# Designing a minibinder against UPF0102 protein LBMAG06_06950

The target is UPF0102 protein LBMAG06_06950 from Actinomycetota, or possibly one domain of it.

Target sequence: MTAHERAVVRMARARWAEDLVASTYQRDGYEIIARNWHCREGELDIVAVLQEARVKTIVVVEVRARASNYFGSALESVTPAKQKKLRSAAKKFLAKQSINYSAVRFDVASVMGVKIEIVRDAF

Starting binder sequence: DDEEDLEIKVKVDDGEITVNVKLSSNSKKEKKVKVKLDGNRLLTKADGYEFEIKIDDDGRFKIDLSEDLTEEVLEILQIVYIVVYIILIKQKQ

The two are predicted to dock like this:
């Protein structure tokens, strides 16, 4: 398999990881309101909403596709610099959406093959 | 010799796509997958499992996760996802 073919497979795995995480959140009762939303400050992989009675929580999910031999936690894979970019991008996203919400939560999802580790309220 | 090598053989016959995939492990990851495209649906048969993958208006694959999906079924679904993604990218080129 050539280097180009390996790059396409890596892209497919990254795409798989994102779709799997999004489907997992939907199964758990979240509504996906954005995917791969981009601005100058950064990119939001998945933005979801959870409505629990009168509480509406906006959840920003950072998706990390990992090799099978990775031992680091999902949170350790998101640096403080990346966390700052995610917070800034989320602020811009919410300002543009005119969405009423009670809280904002940042989750990190690490995907190894078909296995998912989710750290909720990670930062 | 790479454990991460992906070998794909594709056969198109009478509206069916047959895909043999060899992943990082010869014995446990070698799968024969048949996929038939019907509108925006991919009707998939692999190792005695049959399931449907839907493509939404944005071109994204919808994965129907039920409570009973086993790791084995998910591994098959991931293989199908990767193969179909690669085929669709080649068709756009």
């Amino acid at each position: 398999m050539t280097a180009h073919e390996r790059a396409v497979v890596r892209m497919a795995r990254a795409r798989w990881a994102e779709d799997l995480v999004a489907s997992t959140y939907q199964r758990d009762g979240y509504e996906i309101i954005a995917r791969n939303w981009h601005c100058r400050e950064g990119e939001l992989d998945i933005v979801a909403v959870l409505q629990e009675a009168r509480v509406k929580t906006i959840v920003v999910v950072e998706v990390r596709a990992r090799a099978s031999n990775y031992f680091g936690s999902a949170l350790e894979s998101v640096t403080p610099a990346k966390q700052k970019k995610l917070r800034s991008a989320a602020k811009k996203f919410l300002a543009k959406q005119s969405i009423n919400y009670s809280a904002v939560r940042f989750d990190v999802a690490s995907v190894m093959g078909v296995k998912i580790e989710i750290v909720r309220d990670a930062f | 010799d790479d454990e991460e090598d992906l070998e794909i053989k594709v056969k198109v016959d009478d509206g069916e796509i047959t895909v043999n995939v060899k992943l990082s492990s010869n014995s446990k990851k070698e799968k024969k997958v048949k996929v038939k495209l019907d509108g925006n649906r991919l009707l998939t048969k692999a190792d005695g499992y049959e399931f449907e993958i839907k493509i939404d208006d944005d071109g994204r694959f919808k994965i129907d996760l039920s409570e009973d999906l086993t790791e084995e079924v998910l591994e098959i679904l991931q293989i199908v996802y990767i193969v179909v993604y690669i085929i669709l990218i080649k068709q756009k080129q």

Every structure and outcome here is a computational prediction, and none has been tested by experiment.

## Design 1: N26D

Q: The parent, meaning the best design so far, is initially the starting binder. Its loop residue N26 has no steady contact with the target. Should N26D be avoided?

A: Not necessarily; it is predicted to be neutral, and the parent is kept. D26 also stays clear of the target, which probably makes its charge unimportant. Elsewhere, binder R60 gains a salt bridge to target D19 and binder L65 reaches target R27, with no net benefit.

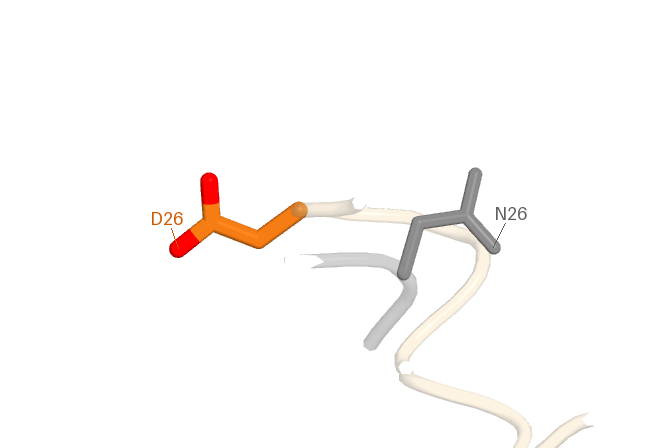
N26D with the old binder overlaid on the new pose; close-ups show old side chains in gray, new ones in orange and target residues in blue, though none is near enough here. Dashes in these pictures mark polar contacts in a single prediction; the text goes by what most predictions agree on, which may be fewer bonds.

## Design 2: E4K

Q: Binder loop residue E4 forms a salt bridge with target R13. What's the likely effect of E4K?

A: Likely no real change in binding, so the parent stays. K4 finds no lasting partner, while binder L65 gains target R27 and binder I63 loses target D19. The salt bridge seems dispensable, perhaps because a flexible chain end can move a mismatched charge away.

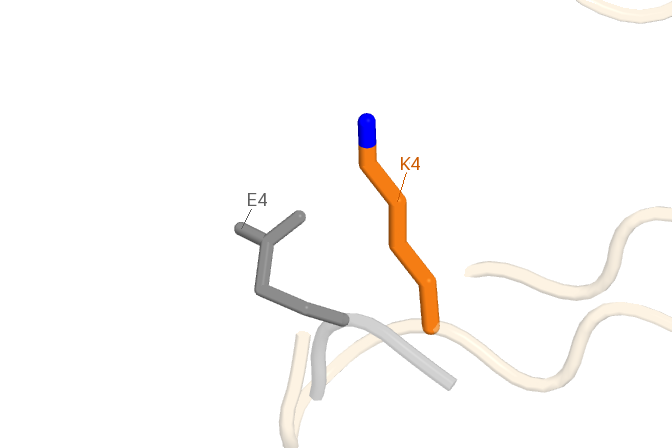
E4K with the old binder overlaid on the new pose, and no target residue near enough to draw.

## Design 3: L74Y

Q: L74, in the binder's helix, rests against target V114. With L74Y, does the binder become less sticky toward the target?

A: Yes, it is predicted to be far less sticky, and the mutation is dropped. No reliable binding pose emerges, so there are no new contacts to read. Tyrosine's rigid ring and polar hydroxyl may not fit where leucine meets the valine.

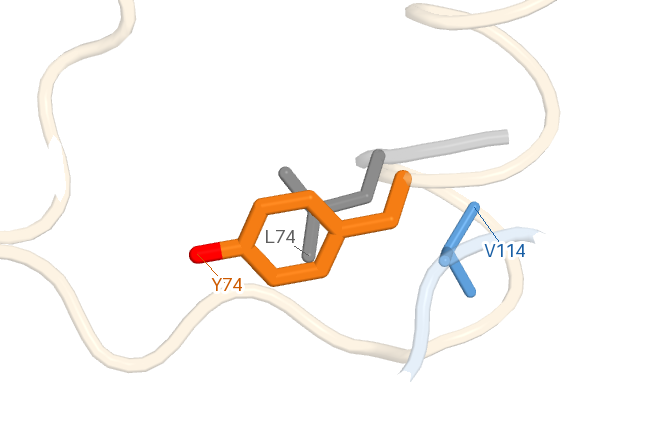
L74Y beside target V114.

## Design 4: L74I

Q: L74I replaces the same binder leucine, next to target V114, with its isomer. Is the predicted effect on binding an increase, a decrease or no change?

A: A large decrease; the parent stays. The complex again cannot be modelled with confidence. Isoleucine matches leucine in size and greasiness but branches nearer the backbone and favors helices less, which suggests that shape matters here.

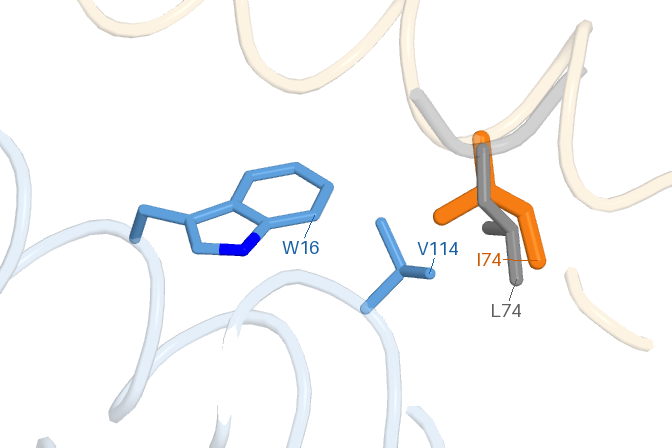
L74I with target W16 and V114.

## Design 5: L65E

Q: Binder loop residue L65 lies against L20, S23 and T24 of the target. Is binding lost with L65E?

A: Yes, predicted binding declines, and the mutation is discarded. E65 holds no steady contact. Nearby binder I63 loses target W16 and D19 and its backbone hydrogen bond to S23, although binder R60 pairs with D19. A carboxylate is costly to bury against L20, so the loop probably loses a hydrophobic anchor.

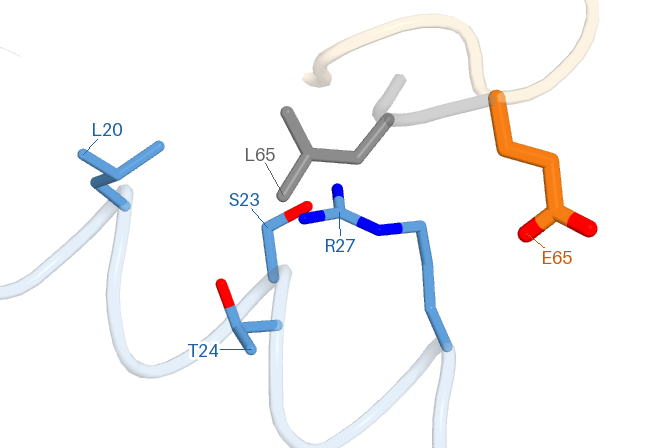
L65E with target L20, S23, T24 and R27.

## Design 6: L74F/Q78N/Y85P

Q: Along the binder's helix, L74 touches target V114, Q78 touches W16, G113 and V114, and Y85 touches M11, A12 and R15. Is L74F/Q78N/Y85P worse at binding than the parent?

A: Yes, it is predicted to be far worse, and is set aside without a trustworthy pose. Phenylalanine adds bulk, asparagine shortens the reach and proline disrupts helices, but this design cannot separate their effects.

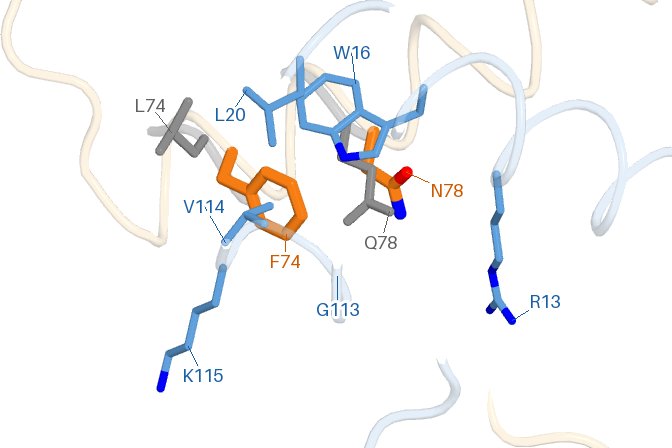
L74F and Q78N overlaid on the parent's pose, with target residues including W16, G113 and V114.

## Design 7: L74F

Q: Here only binder L74, the neighbor of target V114, changes. Should L74F be avoided?

A: Yes, predicted binding drops sharply, leaving the parent in place. The pose is unresolved, and L74F alone is enough to account for design 6. Since tyrosine, isoleucine and phenylalanine all fare badly, this site appears to need leucine's particular shape.

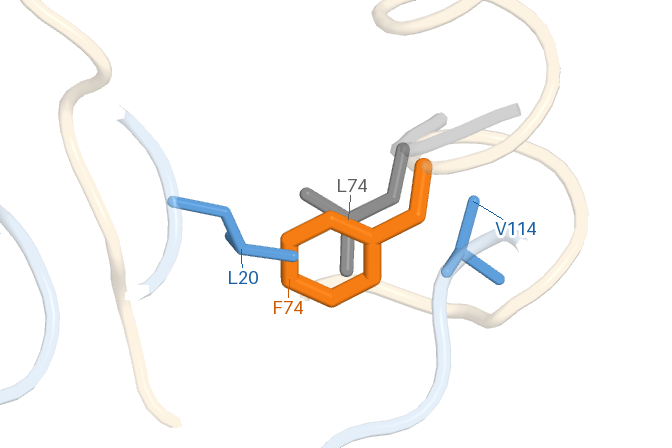
L74F with target L20 and V114.

## Design 8: Y85V

Q: Y85, late in the binder's helix, covers target M11, A12 and R15. What's the likely effect of Y85V?

A: Likely no real change in binding, and it is not carried forward. V85 keeps A12 and R15, while binder I89 picks up M11 and binder R60 forms a salt bridge with target E18. A smaller hydrophobic residue seems adequate, possibly because I89 covers what it leaves bare.

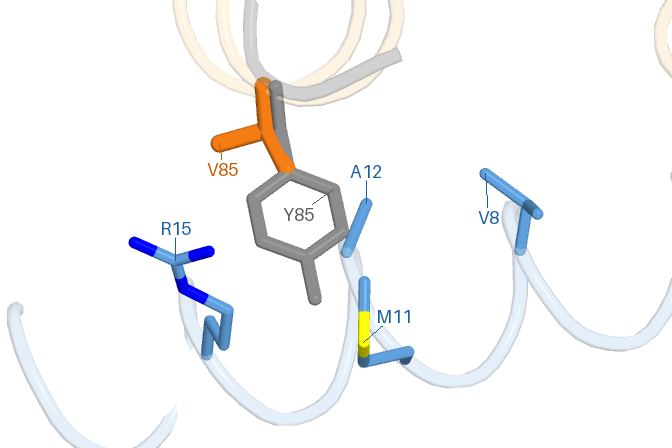
Y85V with target V8, M11, A12 and R15.

## Design 9: R60E/L65Y/E71M

Q: Binder strand residue R60 touches target R35 and sits near the like charge of both R15 and R35. Binder L65 contacts target L20, S23 and T24, and the binder's helical E71 pairs with target K115. With R60E/L65Y/E71M, does the binder become less sticky?

A: Yes, far less sticky in the prediction, so the parent remains. No dependable pose is found. E60 could in principle relieve repulsion, but the design also enlarges the loop anchor and removes a salt bridge, and no single cause can be assigned.

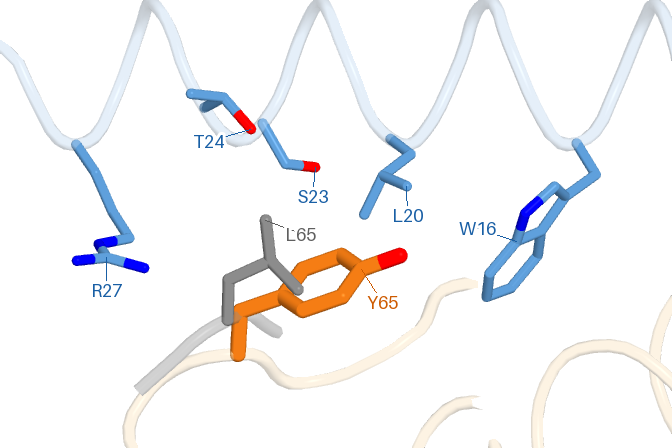
L65Y with target W16, L20, S23, T24 and R27.

## Design 10: D2N/E71Q/Y81L

Q: Binder loop residue D2 touches target R6, and binder E71 pairs with target K115. Y81, in the binder's helix, lies against target R15, W16 and D19, hydrogen bonding to D19 and the R15 backbone. How would you classify predicted binding with D2N/E71Q/Y81L: increased, decreased or unchanged?

A: Greatly decreased, and the design is dropped. Its placement on the target is uncertain. Leucine cannot reproduce Y81's ring or side-chain hydrogen bonds, making it a plausible but unproven cause.

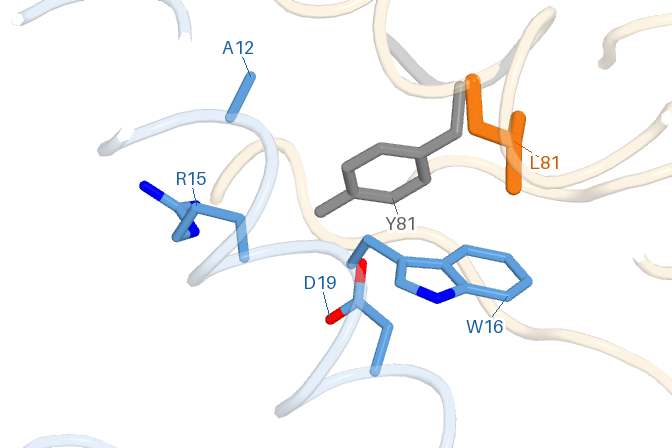
Y81L with target A12, R15, W16 and D19.

## Design 11: E4K/L6I/Q78M

Q: Binder E4 pairs with target R13, binder strand residue L6 touches target V9, and binder Q78 meets target W16, G113 and V114. Is binding lost with E4K/L6I/Q78M?

A: No, it is predicted to be preserved, and the parent stays. K4 and I6 make no steady contacts, M78 keeps glutamine's partners, and binder I86 gains target V8 and V9. Methionine, similar in length to glutamine, probably fills the same space.

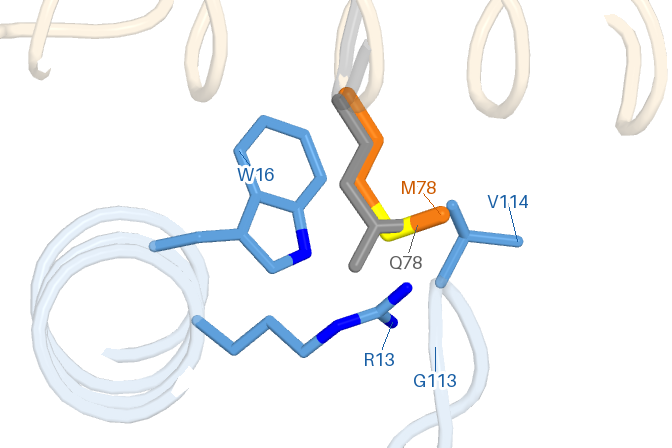
Q78M with target R13, W16, G113 and V114.

## Design 12: L74I/L77E/Y81F

Q: In the binder's helix, L74 contacts target V114, L77 contacts W16, and Y81 contacts R15, W16 and D19. Is L74I/L77E/Y81F worse at binding than the parent?

A: Yes, far worse by prediction, with no credible pose, so it is discarded. L74I already does this alone. The result therefore says little about putting a charge near W16 or removing Y81's hydroxyl.

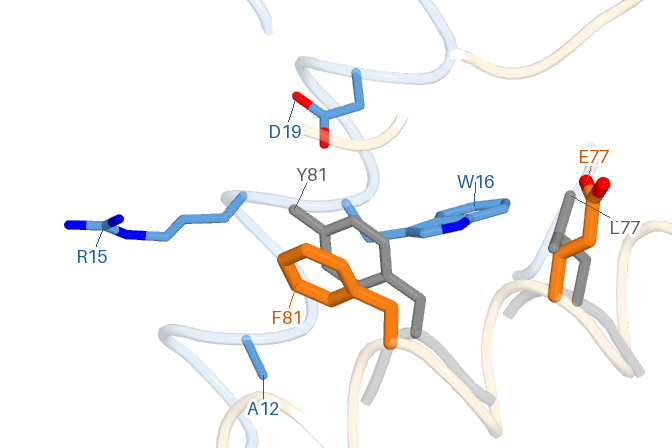
Y81F and L77E with target A12, R15, W16 and D19.

## Design 13: E71Q

Q: E71, early in the binder's helix, forms a salt bridge with target K115. Should E71Q be avoided?

A: Not necessarily; its predicted effect is neutral, and the parent is retained. Q71 only grazes target V114 and K115, so the charge pair seems optional. This points toward Y81L, D2N or the combination as the trouble in design 10.

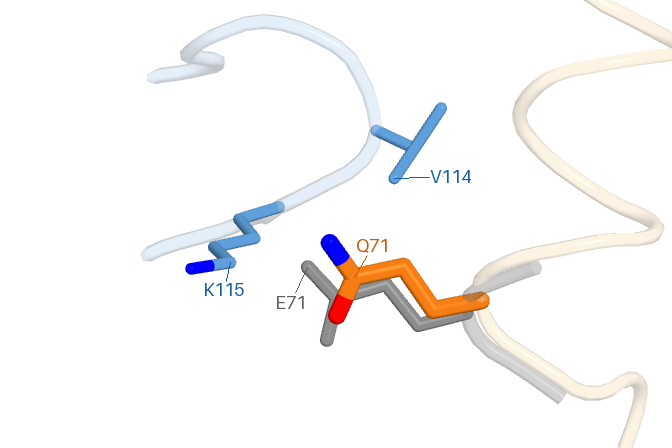
E71Q with target V114 and K115.

## Design 14: R60H/F61H/L74W

Q: Binder R60 touches target R35, its strand neighbor F61 brushes target D19, and binder L74 meets target V114. What's the likely effect of R60H/F61H/L74W?

A: Likely a large loss in binding; the parent stays. No convincing complex is predicted. The other replacements of L74 make bulky tryptophan the main suspect, although the histidines are not tested separately.

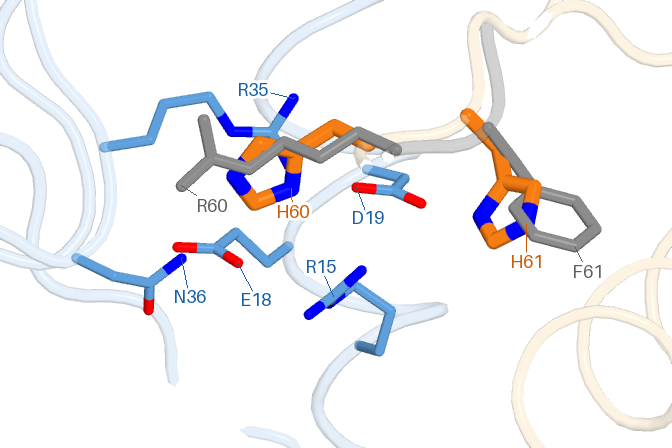
R60H and F61H with target R15, E18, D19, R35 and N36.

## Design 15: L6M

Q: L6, in the binder's first strand, leans on target V9. With L6M, does the binder become less sticky?

A: No, it is predicted to be about equally sticky, and the mutation is not kept. M6 skims target M1, V9 and R13, and binder R60 pairs with target D19. Together with design 11, this suggests that close packing at position 6 matters little.

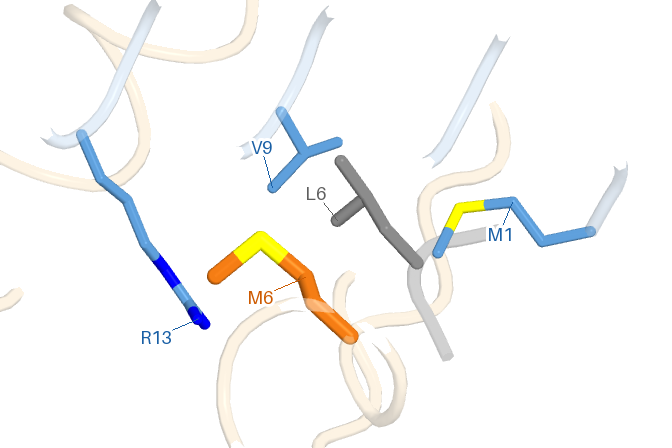
L6M with target M1, V9 and R13.

## Design 16: F61P

Q: Binder strand residue F61 has only a glancing contact with target D19. Does F61P leave predicted binding increased, decreased or unchanged?

A: Greatly increased, and this design becomes the parent. P61 itself only brushes target R15 and D19, but its neighbors rearrange. Binder I63 moves its backbone hydrogen bond from target S23 to D19, binder L65 gains backbone hydrogen bonds to S23 and R27, and binder R60 leaves the like-charged target R35. Proline restricts the backbone, so it may set this segment into a shape that better follows the target's helix.

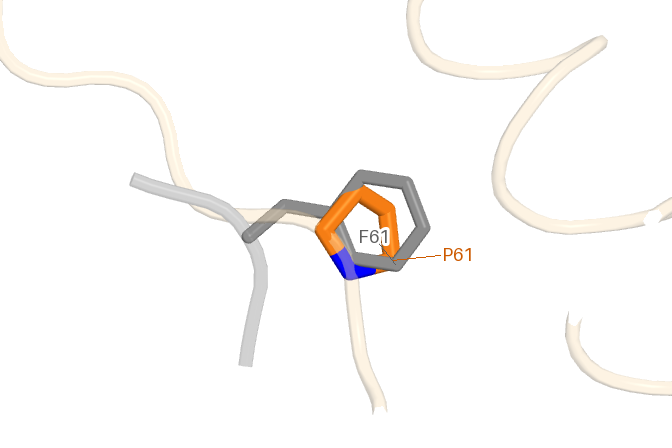
F61P with the old binder overlaid on the new pose, and no target residue near enough to draw.

## Design 17: E3D/R60Y/I63P

Q: In the F61P parent, binder loop residue E3 forms a salt bridge with target R10, and binder R60 has no steady contact. Binder loop residue I63 touches target W16 and D19, with a backbone hydrogen bond to D19. Is binding lost with E3D/R60Y/I63P?

A: No, binding is predicted to improve, and all three mutations join the parent. D3 lets go of the target, Y60 lies against R15, and P63 keeps W16 and D19 without the hydrogen bond. Binder K62 gains a salt bridge to D19, and binder L65 adds W16 and D19 while losing its hydrogen bond to S23. An uncharged ring may suit R15 better than another arginine, and a second proline may stiffen the loop, but neither effect is isolated.

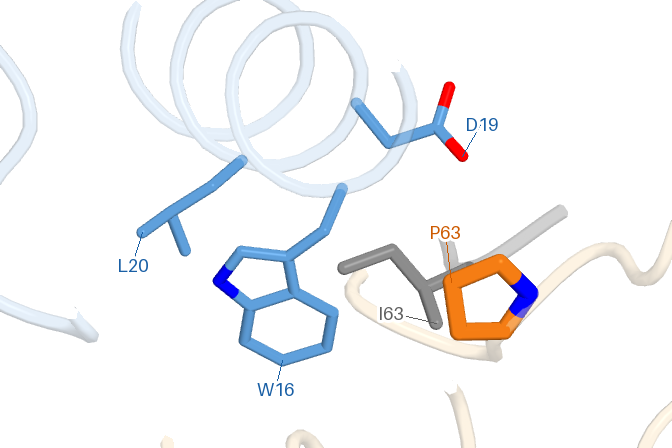
I63P with target W16, D19 and L20.

## Design 18: P63R/Q78E/Y85D

Q: Binder P63 now touches target W16 and D19, Q78 touches W16, G113 and V114, and Y85 touches V8, M11 and A12. Is P63R/Q78E/Y85D worse at binding than the parent?

A: Yes, it is predicted to be much worse, and is rejected. R63 has no steady partner, E78 loses V114, and D85 keeps V8 and forms a salt bridge with R15. Binder K62, D68 and Y81 lose target D19, R27 and A12 respectively, despite new contacts from binder D5, L6 and I8. Adding charges against largely nonpolar surface probably costs more than these gains repay, though the blame cannot be divided.

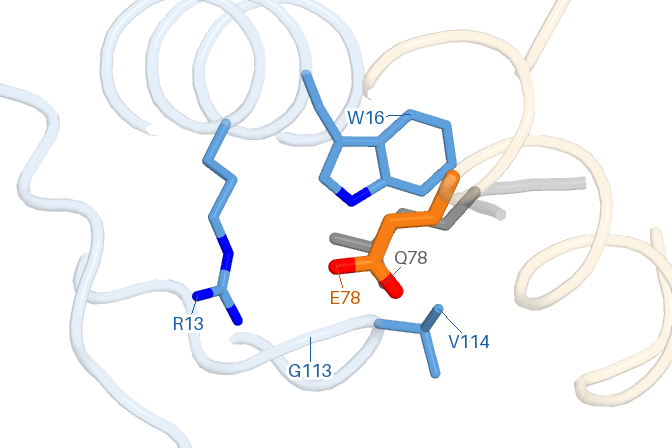
Q78E with target R13, W16, G113 and V114.

## Design 19: Q78M

Q: The parent's helical Q78 sits against target W16, G113 and V114. Should Q78M be avoided?

A: Not necessarily; it is predicted to be neutral, so the parent stands. M78 keeps the same partners, and binder L65 regains contact with target S23. As in design 11, a long uncharged side chain seems sufficient, with no evident reward for extra hydrophobicity.

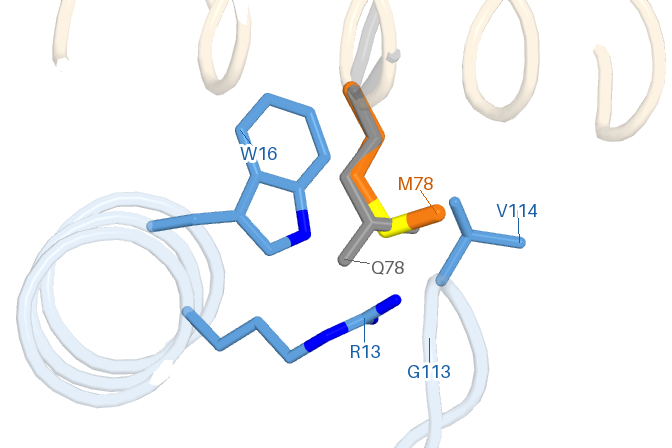
Q78M with target R13, W16, G113 and V114.

## What this target wants from a binder

The best overall is design 17, which carries E3D/R60Y/F61P/I63P. It is predicted to bind far better than the starting binder, with a confidently modelled interface.

Final binder sequence: DDDEDLEIKVKVDDGEITVNVKLSSNSKKEKKVKVKLDGNRLLTKADGYEFEIKIDDDGYPKPDLSEDLTEEVLEILQIVYIVVYIILIKQKQ

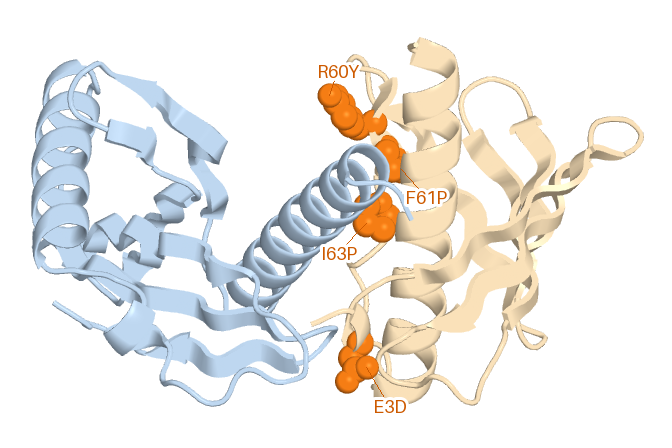
The whole final complex, with the target in pale blue, the binder in pale orange and side chains that differ from the start as orange spheres.

The predictions favor a largely nonpolar embrace of target W16, made by binder P63, L65, L74, L77, Q78 and Y81. Position 74, which also meets target V114, favors leucine over every alternative tried. Position 65 favors a hydrophobic anchor near target L20, and position 78 accepts glutamine or methionine. Keeping L77 and Y81 is prudent, although neither is changed alone. Position 85, facing target V8, M11 and A12, accepts tyrosine or, in the starting binder, valine.

Proline at binder position 61 gives the clearest predicted gain, apparently by arranging its neighbors along the target's helix. Y60 beside target R15 and P63 beside W16 are favored as part of a group with D3, a combination that brings binder K62 to target D19.

The starting binder's salt bridges from E4 and E71 look optional, and positions 6 and 26 tolerate the substitutions tried. The predictions argue against aromatic residues or isoleucine at 74, glutamate at 65, and charging positions 63, 78 and 85 together.